Nanobody design against the ribonuclease E inhibitor RraB

The surface of actinomycete RraB covered by this nanobody was a sheet of strands mixing aromatic, aliphatic and acidic side chains, bordered by a helix, a loop and the two ends of the chain. Every structure and every verdict on binding here came from computation, and none was measured in an experiment.

Target sequence: MGLFSRRPKQPTPVIAPTGHAGDDALLVQIASRSDLETPRHWLHYIYVPDEPRARSVAQVVTAAGWELQAVDVSAGGGPEWVVVVERHGAVTSSYAVHEARLFFEGVAATHDGEYDGWEASL

Starting nanobody: QVQLVESGGGLVQAGGSLRLSCTASGRRVGRIAMAWFRQAPGKEREFLATVRWRLGETYYMDSVKGRFTISRDKGKNTVYLQMDSLKPEDTAVYYCTASVNALLEYDYWGQGTQVTVSS

Computed backbone of the complex, before any changes:
Amino acid sequence: MGLFSRRPKQPTPVIAPTGHAGDDALLVQIASRSDLETPRHWLHYIYVPDEPRARSVAQVVTAAGWELQAVDVSAGGGPEWVVVVERHGAVTSSYAVHEARLFFEGVAATHDGEYDGWEASL
Amino acid sequence: QVQLVESGGGLVQAGGSLRLSCTASGRRVGRIAMAWFRQAPGKEREFLATVRWRLGETYYMDSVKGRFTISRDKGKNTVYLQMDSLKPEDTAVYYCTASVNALLEYDYWGQGTQVTVSS
Repeated sequence: MGLFSRRPKQPTPVIAPTGHAGDDALLVQIASRSDLETPRHWLHYIYVPDEPRARSVAQVVTAAGWELQAVDVSAGGGPEWVVVVERHGAVTSSYAVHEARLFFEGVAATHDGEYDGWEASL
Repeated sequence: QVQLVESGGGLVQAGGSLRLSCTASGRRVGRIAMAWFRQAPGKEREFLATVRWRLGETYYMDSVKGRFTISRDKGKNTVYLQMDSLKPEDTAVYYCTASVNALLEYDYWGQGTQVTVSS
């Protein structure tokens, strides 16, 4: 029922490397609690300096087939804006995670922003 | 940097209720999960409950399940702990925590708020 279950920790799963240590670690955490082939709710976070860039990012990512969850001023009241995108029923394989990172890093770079990673349901 | 400020602690009689609040501020706050811990004098910190910030999933330790409820208000950057049917054993300093970049790792901690439950 969530990543915080009290059941005994399972043996460390072996995953194909993504080329990104943080993504590898997160995939290992997910795989220790659930089968990576399980369809899940998948979210991505892109930060940009202002609202016009956030709206531009939103158009680019939705054109690429991502659902838009939010375009908001960043929590904490700073000048940054966050674009949160999602898919339901996604399989977060090493390949899918790698491809998503490349895409979102590219989108962020062209908007003077930062791709700040992802999360997924268990 | 994320900063967490707890409030709502105090003195309450056994059987009573309290609602703790934790307001988060700072850059890119509260992305993955927020949680409540407590620490009674002379004891280790004890995990109580967590909520996934965007996903909404919750989890409770058995010792508080049914009595404590965690919730969040994304618009206010705030997480709550509603504590009902309080017992003297619930006396502790209560801490709000946040996990920003990883599952099960709580990177940021508030200063704590004292809850005292009298007989």

Residues were numbered sequentially along each chain, without an antibody numbering scheme. Each round mutated the parent sequence, meaning the best design so far, and was compared with it. Mutations were carried forward only when the variant ranked better.

Round 1 changed Arg31 to Asn in CDR1 and Tyr106 to Leu in CDR3, and the variant ranked far worse. Arg31 had lain against the target's Tyr45 and formed a salt bridge with its Asp116, while Tyr106 had only grazed target Phe4. The variant could not be placed reliably on the target. Loss of the salt bridge seemed the likelier cause, though the mutations were not separated.

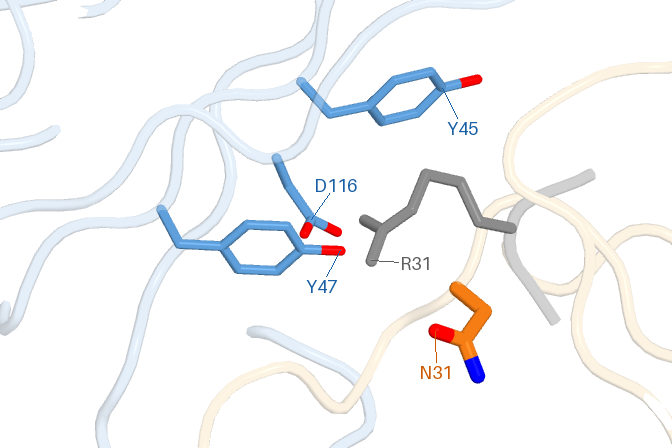
Arg31 to Asn near target Tyr45, Tyr47 and Asp116, with the old side chain gray, the new one orange and target residues blue. Only one of the repeated predictions is pictured each time, with dashes for its possible hydrogen bonds; the text follows the consensus of the predictions, so the two can differ.

In round 2, Arg52 to Asn in CDR2 gave a much poorer predicted binder. Arg52 had made a salt bridge with target Glu119 and a hydrogen bond to the backbone of target Ala120. The shorter, neutral asparagine probably could not replace these links, and no dependable binding arrangement emerged.

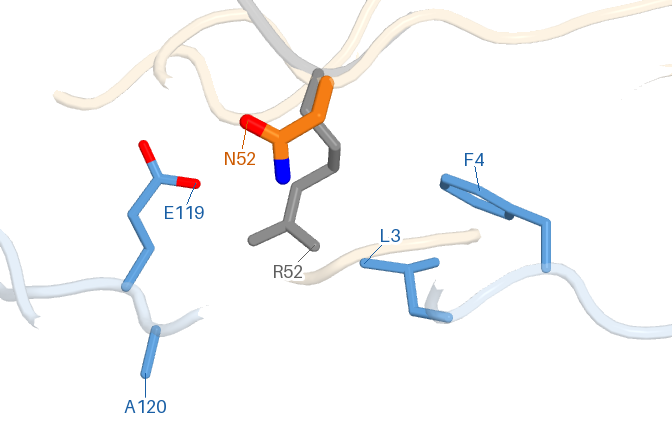
Arg52 to Asn, overlaid on the parent's pose beside target Phe4, Glu119 and Ala120.

Round 3 paired Arg31 to Ile with Leu103 to Ile and came out far behind in the prediction. Leu103, in CDR3, had touched Leu26 on the target's helix, and Arg31 had paired with target Asp116. The new complex was too uncertain to read. Both variants lacking Arg31 had now fared badly, suggesting that its charge mattered, although each carried a second mutation.

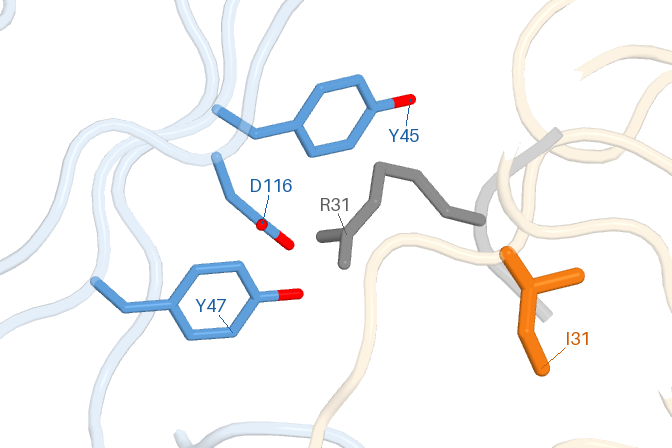
Arg31 to Ile, overlaid on the parent's pose near target Tyr45, Tyr47 and Asp116.

The round 4 mutations, Ile32 to Lys and Leu104 to Thr, were expected to reduce affinity sharply. Ile32 in CDR1 had only brushed target Glu119, whereas Leu104 in CDR3 had rested on target Leu3 and Phe4. Threonine may have covered that hydrophobic patch poorly, but without a trustworthy model of the complex, neither mutation could be singled out.

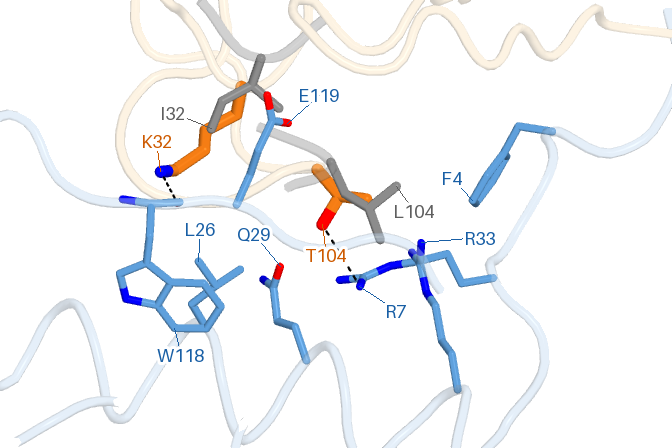
Leu104 to Thr and Ile32 to Lys, with target residues including Phe4, Gln29 and Glu119.

With Tyr59 to Pro in CDR2, round 5 ranked worse. The tyrosine had leaned on target Phe4, and the variant found no well-defined position. Proline removed the aromatic ring and restricted the backbone, either of which could have been responsible.

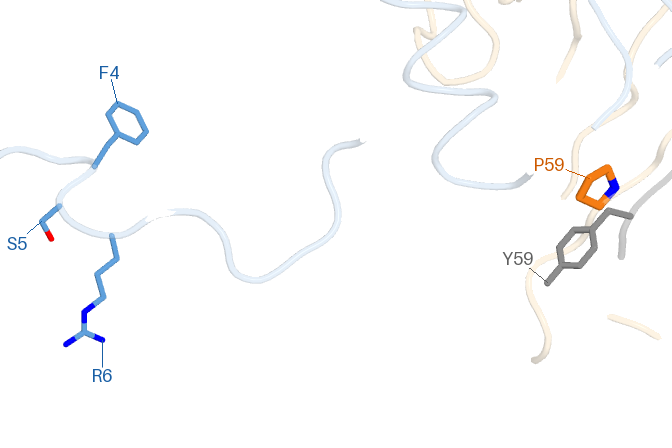
Tyr59 to Pro beside target Phe4, Ser5 and Arg6.

Round 6 changed Arg28 to His in CDR1, and the result was expected to be a far weaker binder. Arg28 had lain against target Tyr47 and formed salt bridges with the target's Glu80, Glu114 and Asp116. The variant's placement was uncertain. Histidine, shorter and mostly uncharged at neutral pH, was presumably a poor match for this acidic cluster.

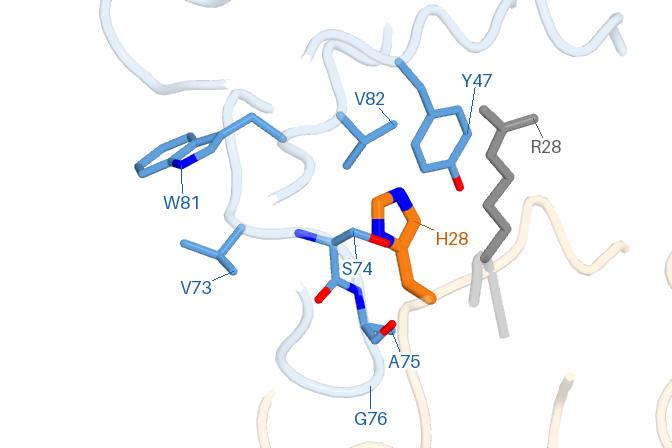
Arg28 to His, overlaid on the parent's pose near target Tyr47, Ala75 and Val82.

In round 7, Leu103 to Tyr ranked better and became part of the parent sequence. The tyrosine kept the contact with target Leu26 but lost leucine's backbone hydrogen bond to target Gln29. Elsewhere, binder Arg54 reached target Val84, and binder Glu57 gained a hydrogen bond to the backbone of target Leu122. The benefit may have come from the larger ring adjusting how the nanobody sat, since its own contacts did not explain it.

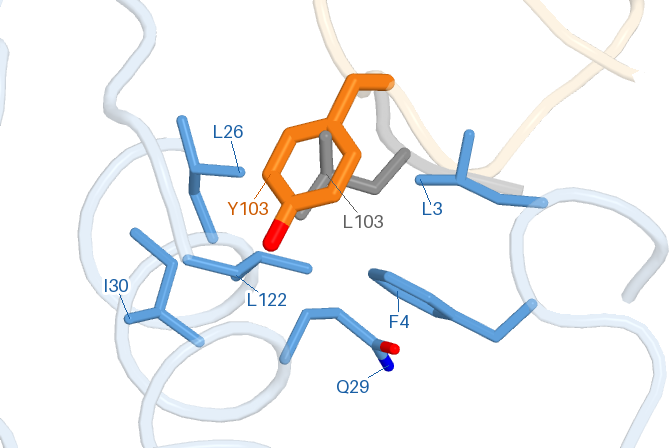
Leu103 to Tyr among target Phe4, Leu26, Gln29 and Ile30.

Leu104 to Trp, in round 8, left the prediction about level and was not kept. In the current parent, Leu104 touched target Gln29, and tryptophan extended this to the target's Arg33 and Leu122. Binder Leu55 meanwhile lost contact with target Glu119 and Ala120, so gains and losses may have cancelled.

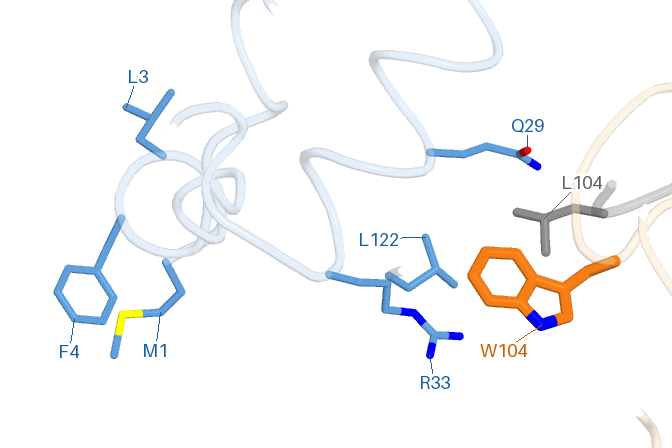
Leu104 to Trp near target Gln29, Arg33 and Leu122.

Round 9 tried Arg28 to Gln, which was expected to reduce affinity greatly. No reliable complex was modelled. Glutamine could offer hydrogen bonds but not arginine's salt bridges to target Glu80, Glu114 and Asp116. Together with the histidine result, this pointed to a need for a long, positively charged side chain.

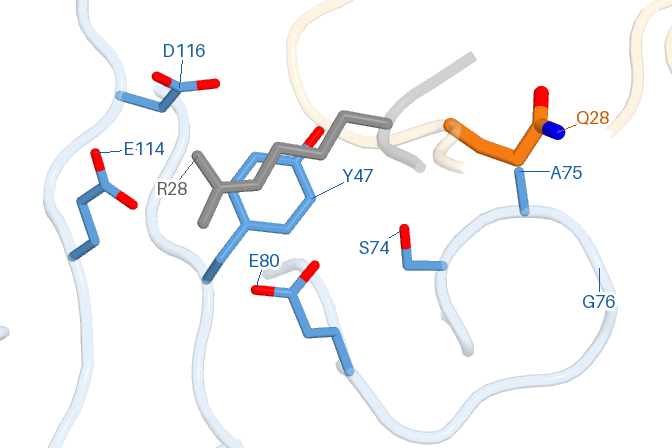
Arg28 to Gln, overlaid on the parent's pose by target Glu80, Glu114 and Asp116.

Round 10 changed Leu55 to Phe in CDR2 and produced a poorer predicted binder. The ring kept leucine's contacts with target His41, Leu43, Glu119 and Ala120 and added Ser121. However, binder Arg54 lost target Val84, and binder Glu57 lost its hold on the target's C-terminus. The extra bulk may have displaced these neighbours.

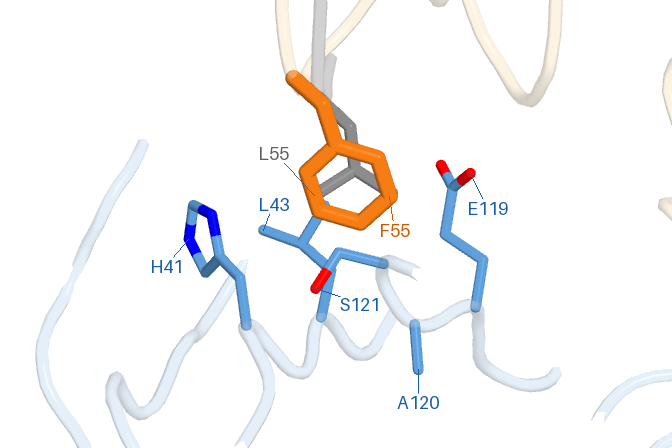
Leu55 to Phe against target His41, Leu43, Glu119, Ala120 and Ser121.

In round 11, Gly26 to Asp in CDR1 came out far behind in the prediction. The glycine had made only glancing contact with target Ala75, and the variant had no convincing placement, so contacts did not explain the drop. This position may have needed glycine's small size or backbone freedom.

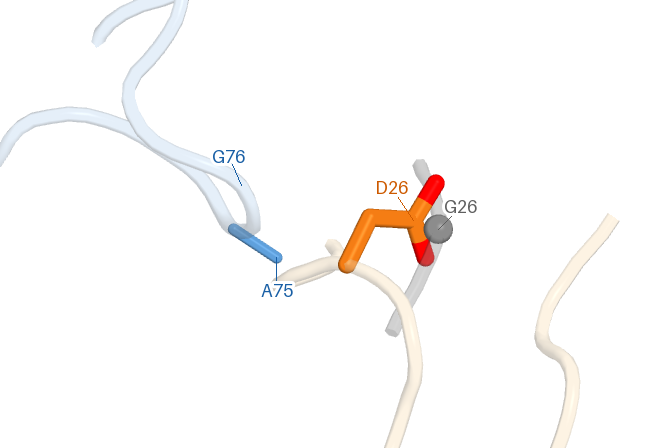
Gly26 to Asp, overlaid on the parent's pose next to target Ala75 and Gly76.

Round 12 combined Arg54 to Tyr with Tyr103 to Phe, a pair that was expected to enhance affinity and was carried forward. Tyr54 in CDR2 retained arginine's contacts with target Leu43, Tyr45 and Val84, adding packing and a backbone hydrogen bond with target Gln69. Phe103 stayed on target Leu26 and also reached Arg33 and Leu122. Both rings plausibly suited their largely nonpolar surroundings, but the credit could not be divided.

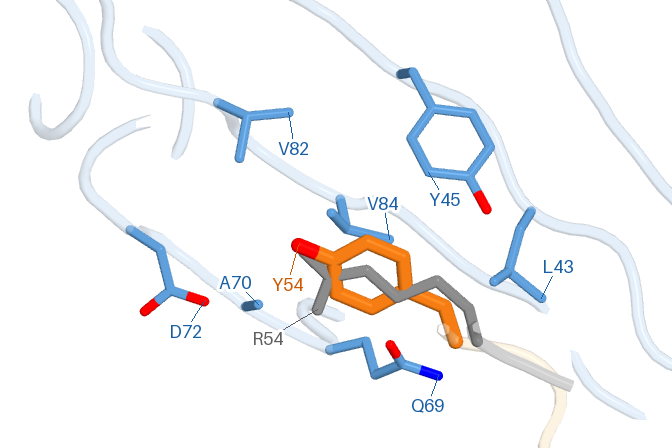
Arg54 to Tyr among target Leu43, Tyr45, Gln69 and Val84.

Ile32 to Tyr, in round 13, gave a better predicted binder and joined the parent sequence. Ile32 had by then rested against target Glu119, yet the tyrosine made no consistent contact with the target. Instead, binder Tyr54 gained contact with target Ala70 and a hydrogen bond to target Asp72, and binder Tyr59 met target Arg6. The effect was probably indirect, perhaps through the shape of the nanobody's loops.

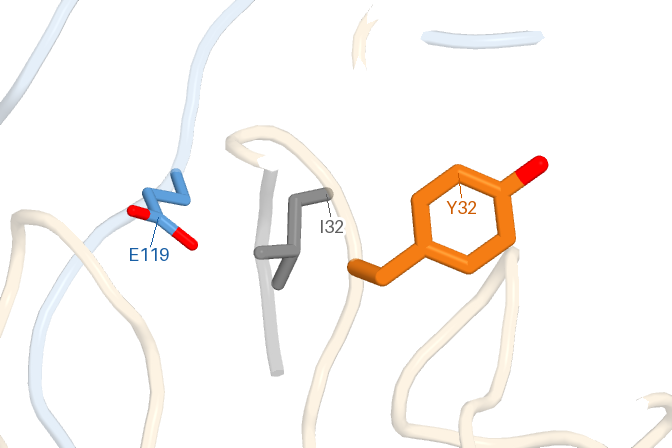
Ile32 to Tyr near target Glu119.

Round 14 changed Phe103 to Thr and Tyr106 to Ile, and ranked worse. Phe103 had nestled among target Phe4, Leu26, Gln29 and Arg33, whereas threonine scarcely reached the helix. Ile106 lost the tyrosine's contact with target Leu3, and the backbone hydrogen bond from binder Ala102 to that residue also disappeared. The smaller side chains together appeared to leave this region underfilled.

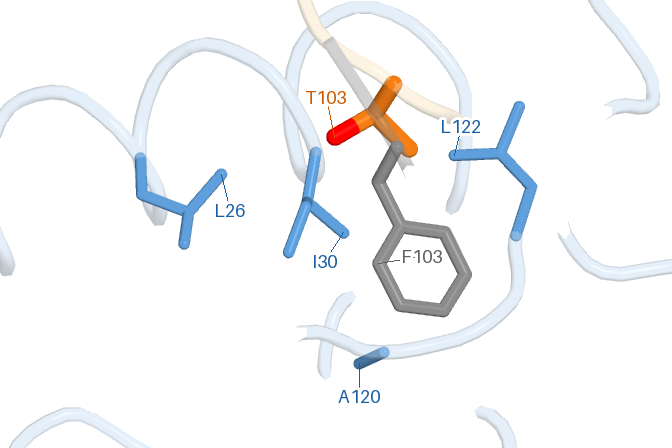
Phe103 to Thr near target Leu26, Ile30 and Leu122, with the parent overlaid on the new pose.

In round 15, Val29 to Ile in CDR1 made no clear difference to predicted affinity, and valine stayed. Isoleucine kept the contact with target Ala75, added a backbone hydrogen bond to it and touched target Gly76. The nanobody shifted, however, and its Tyr59 and Met61 left target Arg6, possibly offsetting the local gain.

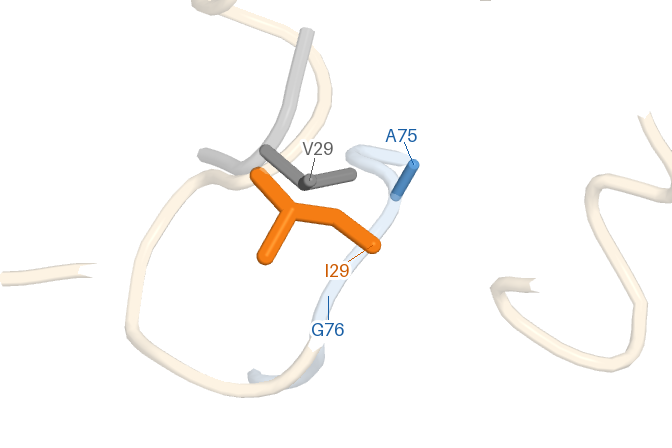
Val29 to Ile beside target Ala75 and Gly76.

Round 16 introduced Gly26 to Ser and Arg52 to His, and the variant was expected to be a much weaker binder. Serine lost the backbone hydrogen bond that Gly26 now made with target Gly76. His52 hydrogen-bonded to target Glu119 but lacked arginine's salt bridge and its bond to target Ala120. The nanobody also moved, and its Tyr54 lost the bond to target Asp72. Either mutation could have contributed, since single mutations at both positions had ranked far worse.

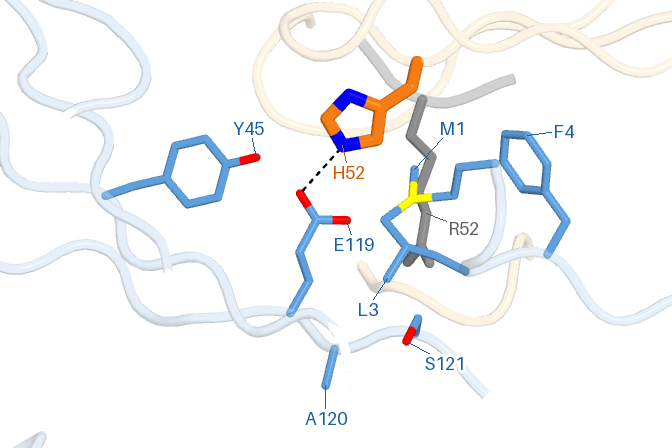
Arg52 to His near target Phe4, Glu119 and Ala120.

The best design overall came from round 13. It differed from the start by Ile32 to Tyr, Arg54 to Tyr and Leu103 to Phe, ranked far better, and had a confidently predicted interface.

Final nanobody: QVQLVESGGGLVQAGGSLRLSCTASGRRVGRYAMAWFRQAPGKEREFLATVRWYLGETYYMDSVKGRFTISRDKGKNTVYLQMDSLKPEDTAVYYCTASVNAFLEYDYWGQGTQVTVSS

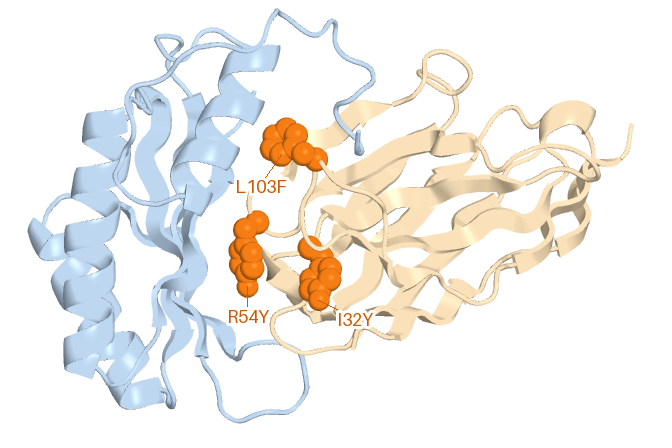
The final complex, with the target pale blue, the binder pale orange and side chains that differ from the start as orange spheres.

Overall, the predictions favored a binder that met RraB's acidic residues with long, positive side chains: Arg28 at target Glu80, Glu114 and Asp116, Arg52 at target Glu119 and, on less direct evidence, Arg31 at target Asp116. Around these, they favored an aromatic ring at binder position 103 against the helix, leucine at 55 beside target His41 and Leu43, and glycine at 26 by the loop. Tyrosine was preferred at 32, apparently as indirect support, and at 54 on the sheet, although that mutation was tested only in a pair. The predictions argued against replacing the arginines at 28, 31 and 52 with shorter neutral residues, adding a side chain at 26, enlarging 55 to phenylalanine, placing proline at 59, or shrinking 103 and 106 together. Extra bulk at 29 or 104 added local contacts without a predicted benefit.